Student: A helix of the target carries a tyrosine wedged in sequence between an arginine and a histidine, offering an aromatic face amid polar groups. The protein is an AraC-like DNA-binding protein from Roseimicrobium, possibly just one domain, and the binder is an antibody Fv.

Target: MSNRHPSQIPPAQRVAELIESSLENPPSLRALAQEVNMTPFQLSRLFRRYHGETIPGYIRRLRMARAASMLIKSNMMIGQISHAVGYQSLGAFVRGFTREIGKTPSVYRRETRANREKSGVLGLVAAWMHELCFPVMDVMKLCC

Starting Fv: VH: EVQLVESGGGLVQPGGSLRLSCAASGFNFLIYIMHWVRQAPGKGLEWVAAINAFNGNTYYADSVKGRFTISADTSKNTAYLQMNSLRAEDTAVYYCSRYSASTGLAVWGQGTLVTVSS VL: DIQMTQSPSSLSASVGDRVTITCRASQDTYGYFAWYQQKPGKAPKLLIYSATSLQSGVPSRFSGSRSGTDFTLTISSLQPEDFATYYCQQLDDGRLTFGQGTKVEIK

Structure prediction before any mutation:
Amino acid sequence: MSNRHPSQIPPAQRVAELIESSLENPPSLRALAQEVNMTPFQLSRLFRRYHGETIPGYIRRLRMARAASMLIKSNMMIGQISHAVGYQSLGAFVRGFTREIGKTPSVYRRETRANREKSGVLGLVAAWMHELCFPVMDVMKLCC
Amino acid sequence: EVQLVESGGGLVQPGGSLRLSCAASGFNFLIYIMHWVRQAPGKGLEWVAAINAFNGNTYYADSVKGRFTISADTSKNTAYLQMNSLRAEDTAVYYCSRYSASTGLAVWGQGTLVTVSS
Amino acid sequence: DIQMTQSPSSLSASVGDRVTITCRASQDTYGYFAWYQQKPGKAPKLLIYSATSLQSGVPSRFSGSRSGTDFTLTISSLQPEDFATYYCQQLDDGRLTFGQGTKVEIK
Repeated sequence: MSNRHPSQIPPAQRVAELIESSLENPPSLRALAQEVNMTPFQLSRLFRRYHGETIPGYIRRLRMARAASMLIKSNMMIGQISHAVGYQSLGAFVRGFTREIGKTPSVYRRETRANREKSGVLGLVAAWMHELCFPVMDVMKLCC
Repeated sequence: EVQLVESGGGLVQPGGSLRLSCAASGFNFLIYIMHWVRQAPGKGLEWVAAINAFNGNTYYADSVKGRFTISADTSKNTAYLQMNSLRAEDTAVYYCSRYSASTGLAVWGQGTLVTVSS
Repeated sequence: DIQMTQSPSSLSASVGDRVTITCRASQDTYGYFAWYQQKPGKAPKLLIYSATSLQSGVPSRFSGSRSGTDFTLTISSLQPEDFATYYCQQLDDGRLTFGQGTKVEIK
């Protein structure tokens, strides 16, 4: 990854990287195609062939995946998450998320966090270890 | 921290069925395409099936098409392989792996053994 | 489907030797090619992705190259821990194909 010349990267991989880096406002299909010296038609066919989905489908998938991650890992308001992943309308985001994930963003957040807490055998062990490793910073580096 | 854990393997008679599970943790299931790859004893790797859990698109090797069904439950972060009409040739260790265009199949489970024997 | 021809099917080499394994794809894959190492009883381990990119944590003695539809994995100086079977892999239209494998035995 770090030492590759851009022209040696597979064209569809280069396009995927560009989309990922600007997910909230990705380049147009025409701009993406120009980047890899292809027509929009050629790029669309290549991308589907080597990524198994269309470019618009890939963008939607990544946006929903990023939103799902933000719902779990942060306390951002649903509207903030919607905007952060490139939706101009909260309603469109909520409908799209619900269609693809099967739950509204708020239900997804609540239920996924609850499921992780219920499955948290490691969390119970960590709580016991925390009590045993009581707060001495140097000992915590070794014990916890 | 990123893990894939297969389960559901075992001994089954020809013509029988099994369902394999691939439980994912430590990563966002929707970013990746999930794959099943199998390896018969003493043989090479054989791709079996893939699913894009986001859009529901599925892909199958010709050797399993019509008999196996891949599915996913995004709320449980788990992919499944329903295997019906099993044959002796399906005997293998079954691995799940996650695929990304930028990394290929970088993360693999430990595998689960399926033995089809009369 | 793209057909893949991996060669050789096996080889024996001494520690320190330069080892080359090749795969030929039946059509242009645009560099969507990967190399895996597998030791007995273990899951495959990704070595090279995108034909030439070294996976994190893989020793620099491993390298990949591409010339058209010909792909090569090279181990510049074979080590005892490199005894394994190696597979190439490509993606086409959502489907993966693995080469037949190359078993590398240490003399």

Tutor: Every structure, gain, loss and tie we discuss is a computed estimate, not a measurement. Numbering runs sequentially along each chain. HC and LC mark the binder's heavy and light chains; unmarked residues are the target's. Each step edits the baseline, the best design so far.

Student: What do HC Asn55→Tyr and LC Tyr32→Pro do?

Tutor: They are predicted to boost binding, and become the baseline. In CDR-H2, asparagine only grazes Glu53, whereas tyrosine lies against Gly57 and Arg61 and hydrogen-bonds to Arg60 and the Gly57 backbone. In CDR-L1, proline gives up tyrosine's hydrogen bonds to Ala12, Gln13 and His51 but nestles against the latter two. The pose also shifts, so neither edit earns sole credit.

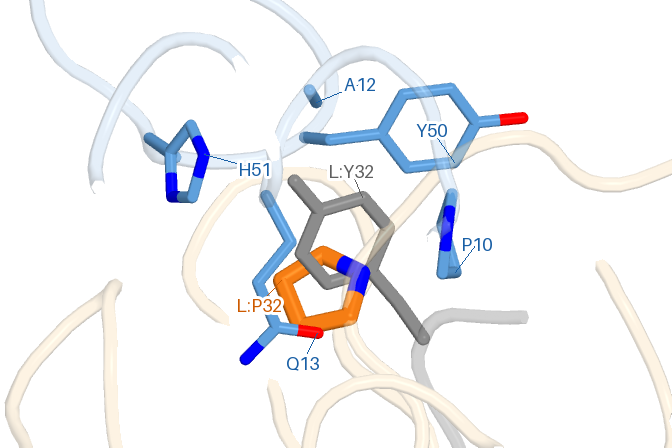
LC Tyr32→Pro near Ala12, Gln13 and His51, with the old side chain gray, the new orange and target residues blue. In every panel, a dashed line is a polar contact in that particular model; some don't hold up in repeat predictions, and the text doesn't count them.

Student: And HC Leu30→Phe, LC Tyr30→Gln and LC Leu91→Trp?

Tutor: Predicted affinity decreases. The CDR-H1 phenylalanine finds no stable partner. Glutamine still touches Pro11 and Leu46, but loses the packing on Tyr50 and a backbone bond to Ala12. In CDR-L3, tryptophan rests on Tyr50 as leucine does. The cost can't be pinned on one edit.

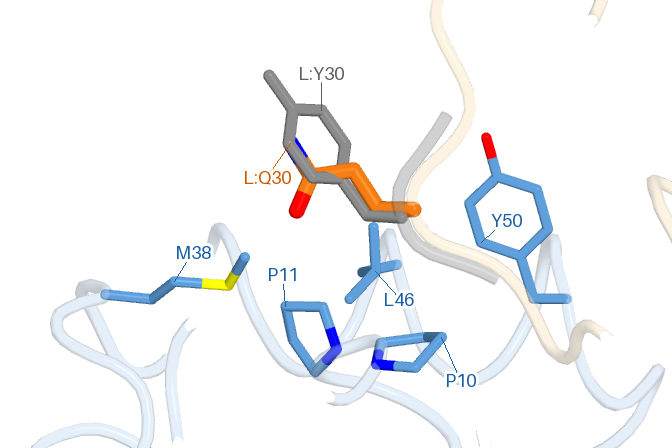
LC Tyr30→Gln with Pro11, Leu46 and Tyr50.

Student: What about HC Phe54→Ile with LC Ser50→Leu?

Tutor: Computed binding goes down sharply, with no reliable pose. In the baseline, the CDR-H2 ring covers Arg61, Met64 and Glu100, and the CDR-L2 serine hydrogen-bonds to Gln13 and Glu17. Isoleucine may cover less, and leucine may crowd its spot.

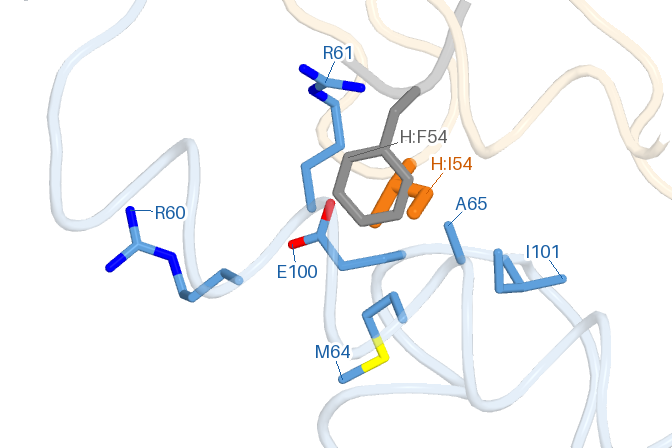
HC Phe54→Ile beside Arg61, Met64 and Glu100.

Student: Suppose we take HC Tyr32→Phe, HC Phe54→Arg and HC Tyr99→His.

Tutor: That design is predicted to bind far worse, and its placement is uncertain. The tyrosines, in CDR-H1 and CDR-H3, only brush Arg61 and His51. I suspect the arginine, which replaces a well-packed ring and brings positive charge near Arg60 and Arg61.

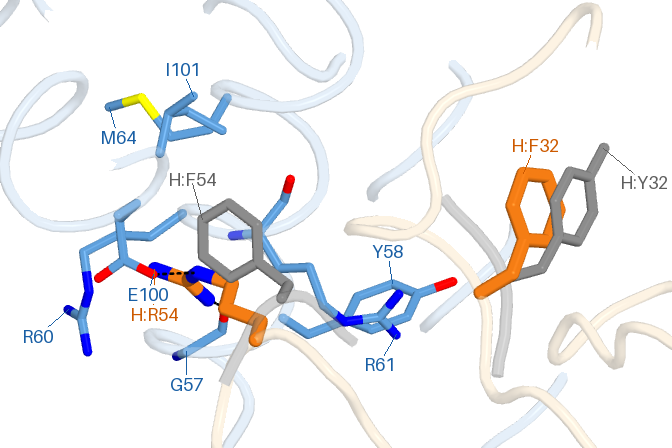
HC Phe54→Arg and HC Tyr32→Phe near Arg60, Arg61 and Met64.

Student: How about HC Leu30→Met and HC Phe54→Gly?

Tutor: Predicted binding is greatly reduced, and no trustworthy complex emerges. The leucine's contacts are marginal, so the likelier cause is glycine, which leaves nothing to cover Met64.

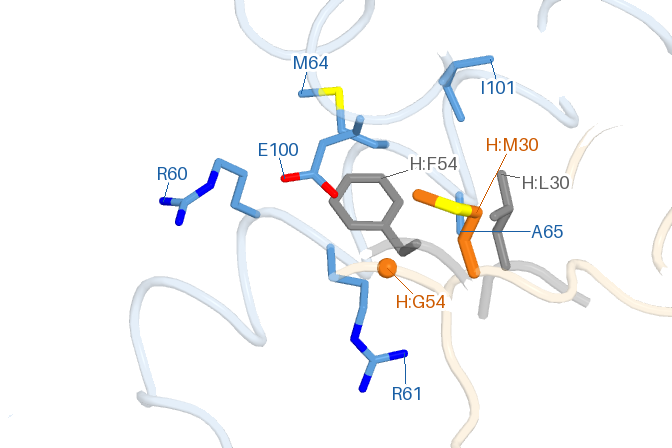
HC Phe54→Gly and HC Leu30→Met with Arg61, Met64 and Ile101.

Student: What comes of HC Tyr32→Leu with LC Pro32→Ser?

Tutor: A steep fall in predicted affinity, without a dependable pose. One edit removes a ring at the edge of Arg61; the other removes the proline against Gln13 and His51, perhaps loosening CDR-L1. Either could matter.

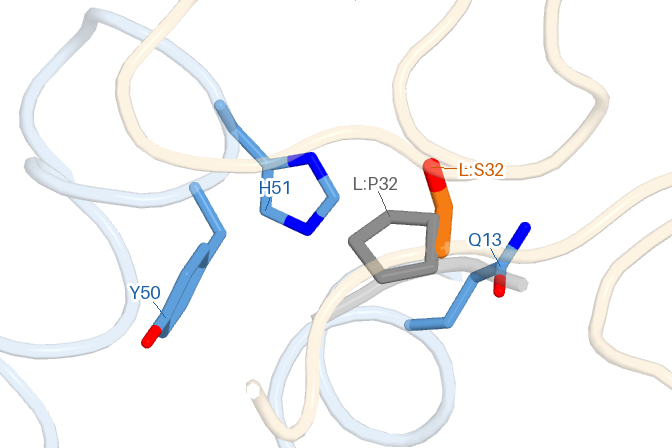
LC Pro32→Ser beside Gln13, Tyr50 and His51.

Student: And HC Tyr59→Arg plus HC Ser100→Pro?

Tutor: They are predicted to diminish binding severely, leaving the pose unresolved. The CDR-H2 tyrosine hydrogen-bonds to the Gly52 backbone, which arginine may not reproduce. The serine scarcely meets Glu20, but proline could distort CDR-H3.

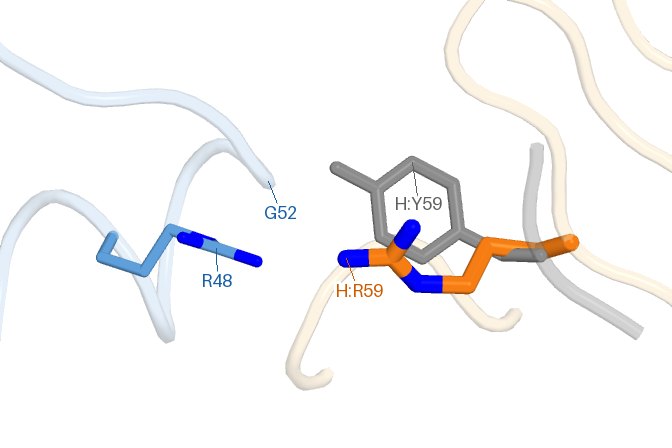
HC Tyr59→Arg near Arg48 and Gly52.

Student: What if HC Leu30→Phe accompanies LC Asp92→Pro?

Tutor: Computed binding goes down. Phenylalanine reaches Ile101, and CDR-H3 gains hydrogen bonds to His51 and Gln13. But proline in CDR-L3, though still against Tyr50, forfeits the salt bridge to Arg49, which plausibly outweighs those gains.

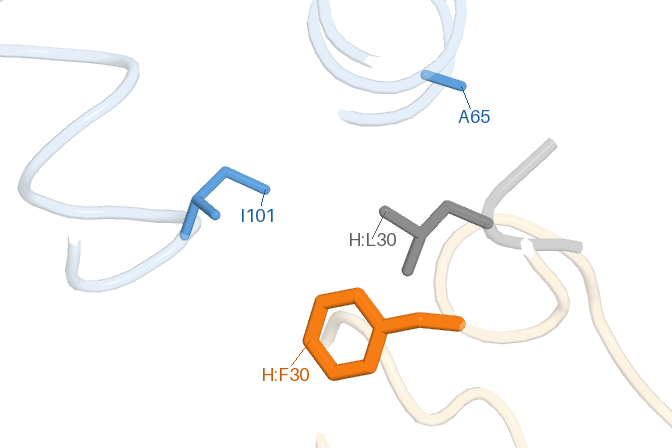
HC Leu30→Phe with Ala65 and Ile101.

Student: How do HC Tyr55→Asn, HC Ala101→Ser and LC Leu91→Asn fare?

Tutor: Predicted affinity drops heavily, and the model cannot settle on a pose. The original residues pack against Gly57 and Arg61, Tyr58, and Tyr50, respectively. Small polar replacements probably suit those surfaces poorly.

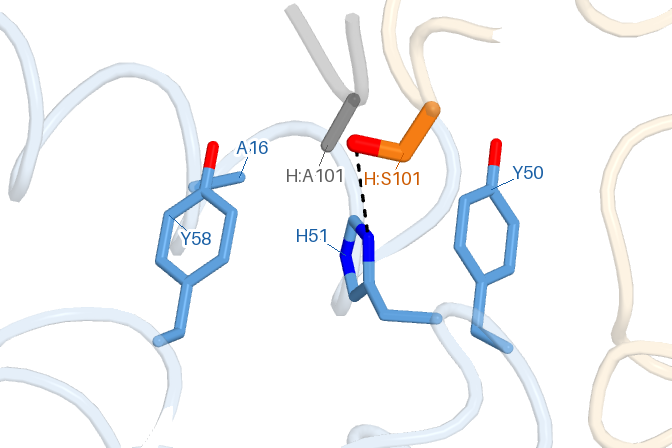
HC Ala101→Ser near His51 and Tyr58.

Student: Then HC Ile33→Trp, LC Tyr30→Gln and LC Ser50→Ala?

Tutor: Predicted binding is improved, so all three enter the baseline. In CDR-H1, isoleucine hardly reaches the target, while tryptophan lies on Gly52 and hydrogen-bonds to Glu53. Glutamine again keeps Pro11 and Leu46. Alanine loses serine's side-chain hydrogen bonds but retains the backbone bond to Gln13. Tryptophan's reach is an attractive explanation, though it isn't isolated.

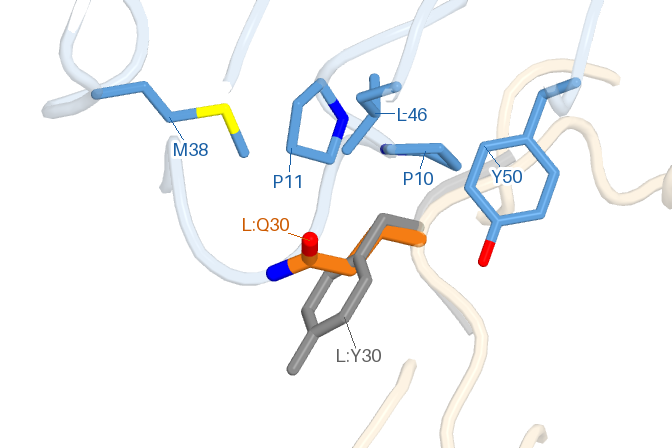
LC Tyr30→Gln alongside Pro11, Leu46 and Tyr50.

Student: What happens with HC Phe54→Met and LC Gln27→Asp?

Tutor: The pair is predicted to bind much worse. Methionine touches the same Arg61, Met64 and Glu100, and the CDR-L1 aspartate turns a glancing contact with Arg49 into a salt bridge. The contacts don't explain the loss, although every step replacing that phenylalanine has fared badly.

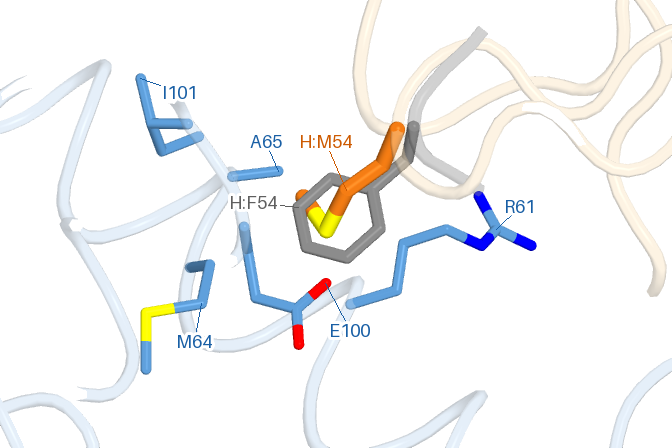
HC Phe54→Met against Arg61, Met64 and Glu100.

Student: And HC Tyr99→Leu with LC Pro32→Asn?

Tutor: Predicted binding is essentially unchanged, and the baseline stays. Leucine loses a faint contact with His51. Asparagine keeps Gln13 but releases Tyr50 and His51, while HC Ser102 picks up Ala16. So the proline appears replaceable, at least here.

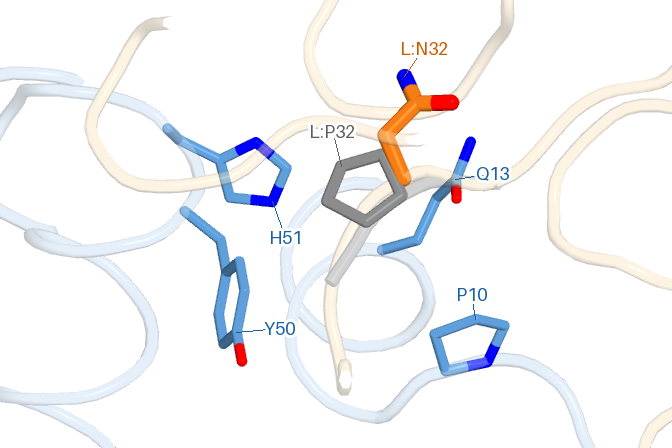
LC Pro32→Asn near Gln13, Tyr50 and His51.

Student: What about LC Phe33→Tyr and LC Asp92→Asn?

Tutor: Computed binding goes down a long way. Neutral asparagine offers Arg49 a hydrogen bond in place of a salt bridge, and leaves Tyr50. In CDR-L1, tyrosine loses phenylalanine's backbone bond to Gln13, and neighboring contacts slip too. Losing the charge probably contributes.

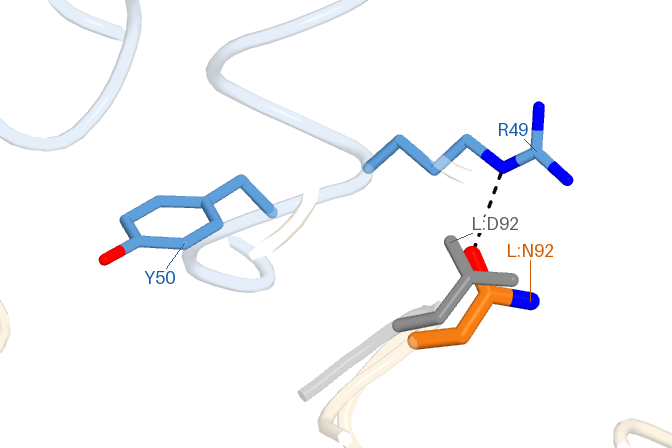
LC Asp92→Asn with Arg49 and Tyr50.

Student: How do HC Leu30→Gln and HC Ile31→Ser compare?

Tutor: Predicted affinity holds about level, so neither is kept. Glutamine trades a backbone bond to Arg61 for a hydrogen bond to the Glu100 backbone. Serine preserves isoleucine's backbone bond to Arg61 and its contact with Ala65, suggesting that this side chain can vary.

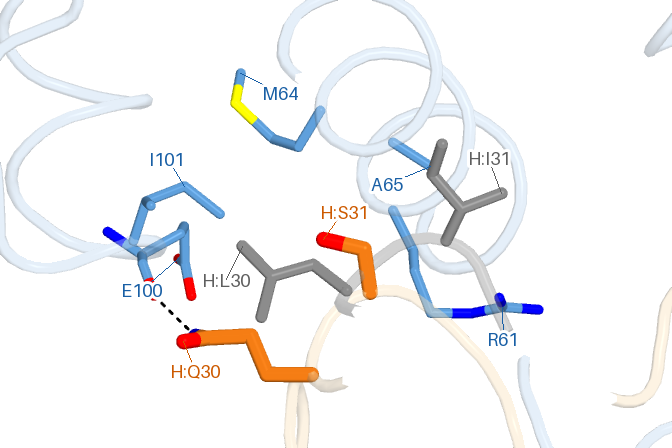
HC Ile31→Ser and HC Leu30→Gln near Arg61, Ala65 and Glu100, with the old binder laid onto the new pose.

Student: And HC Leu30→Phe with HC Ile31→Gln?

Tutor: These are predicted to boost binding, and both are kept. The backbone bonds to Arg61 persist, glutamine still meets Ala65, and phenylalanine now spreads over Ala65, Ala68 and Ile101. That nonpolar packing may outweigh a lost bond from HC Asn28 to the Ala65 backbone. The same phenylalanine appears in two losing steps, so context seems to matter.

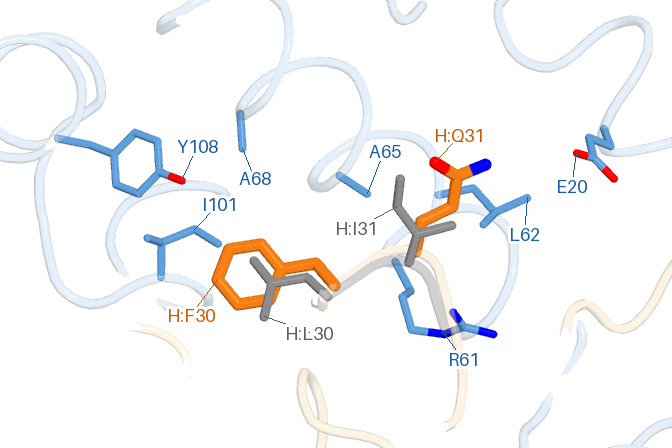
HC Leu30→Phe and HC Ile31→Gln with Arg61, Ala65, Ala68 and Ile101.

Student: Which design is best overall?

Tutor: That one, which has a confidently modelled interface and is predicted to bind far better than the start: VH: EVQLVESGGGLVQPGGSLRLSCAASGFNFFQYWMHWVRQAPGKGLEWVAAINAFYGNTYYADSVKGRFTISADTSKNTAYLQMNSLRAEDTAVYYCSRYSASTGLAVWGQGTLVTVSS VL: DIQMTQSPSSLSASVGDRVTITCRASQDTQGPFAWYQQKPGKAPKLLIYAATSLQSGVPSRFSGSRSGTDFTLTISSLQPEDFATYYCQQLDDGRLTFGQGTKVEIK

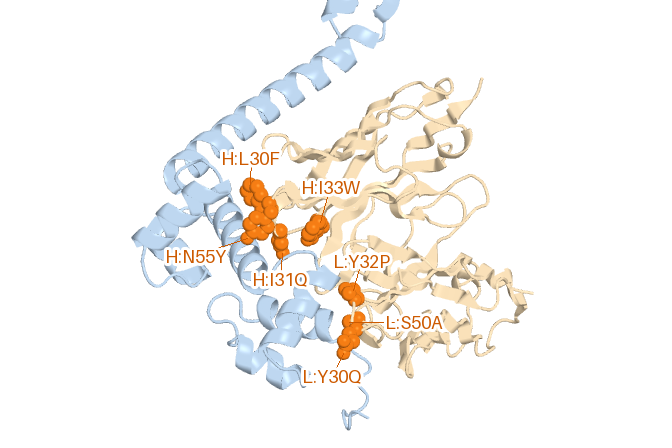
The final complex, target pale blue and binder pale orange, with side chains that differ from the start as orange spheres.

Student: What does this target want from a binder?

Tutor: The predictions favor heavy-chain aromatics: HC Phe54 over Arg61 and Met64, HC Tyr55 by Gly57 and Arg60, HC Trp33 at Gly52 and Glu53, and HC Phe30 on Ala65, Ala68 and Ile101. On the light chain, they favor a negative charge at LC Asp92 for Arg49, LC Leu91 against Tyr50, and a small residue at LC position 50, with backbone bonds to Gln13. HC position 31 appears tolerant.

Since the edits come in groups, the cautions are inferences too. The predictions argue against replacing HC Phe54, neutralizing LC Asp92, swapping packing residues for small polar ones wholesale, or trusting a new salt bridge to mean a better design.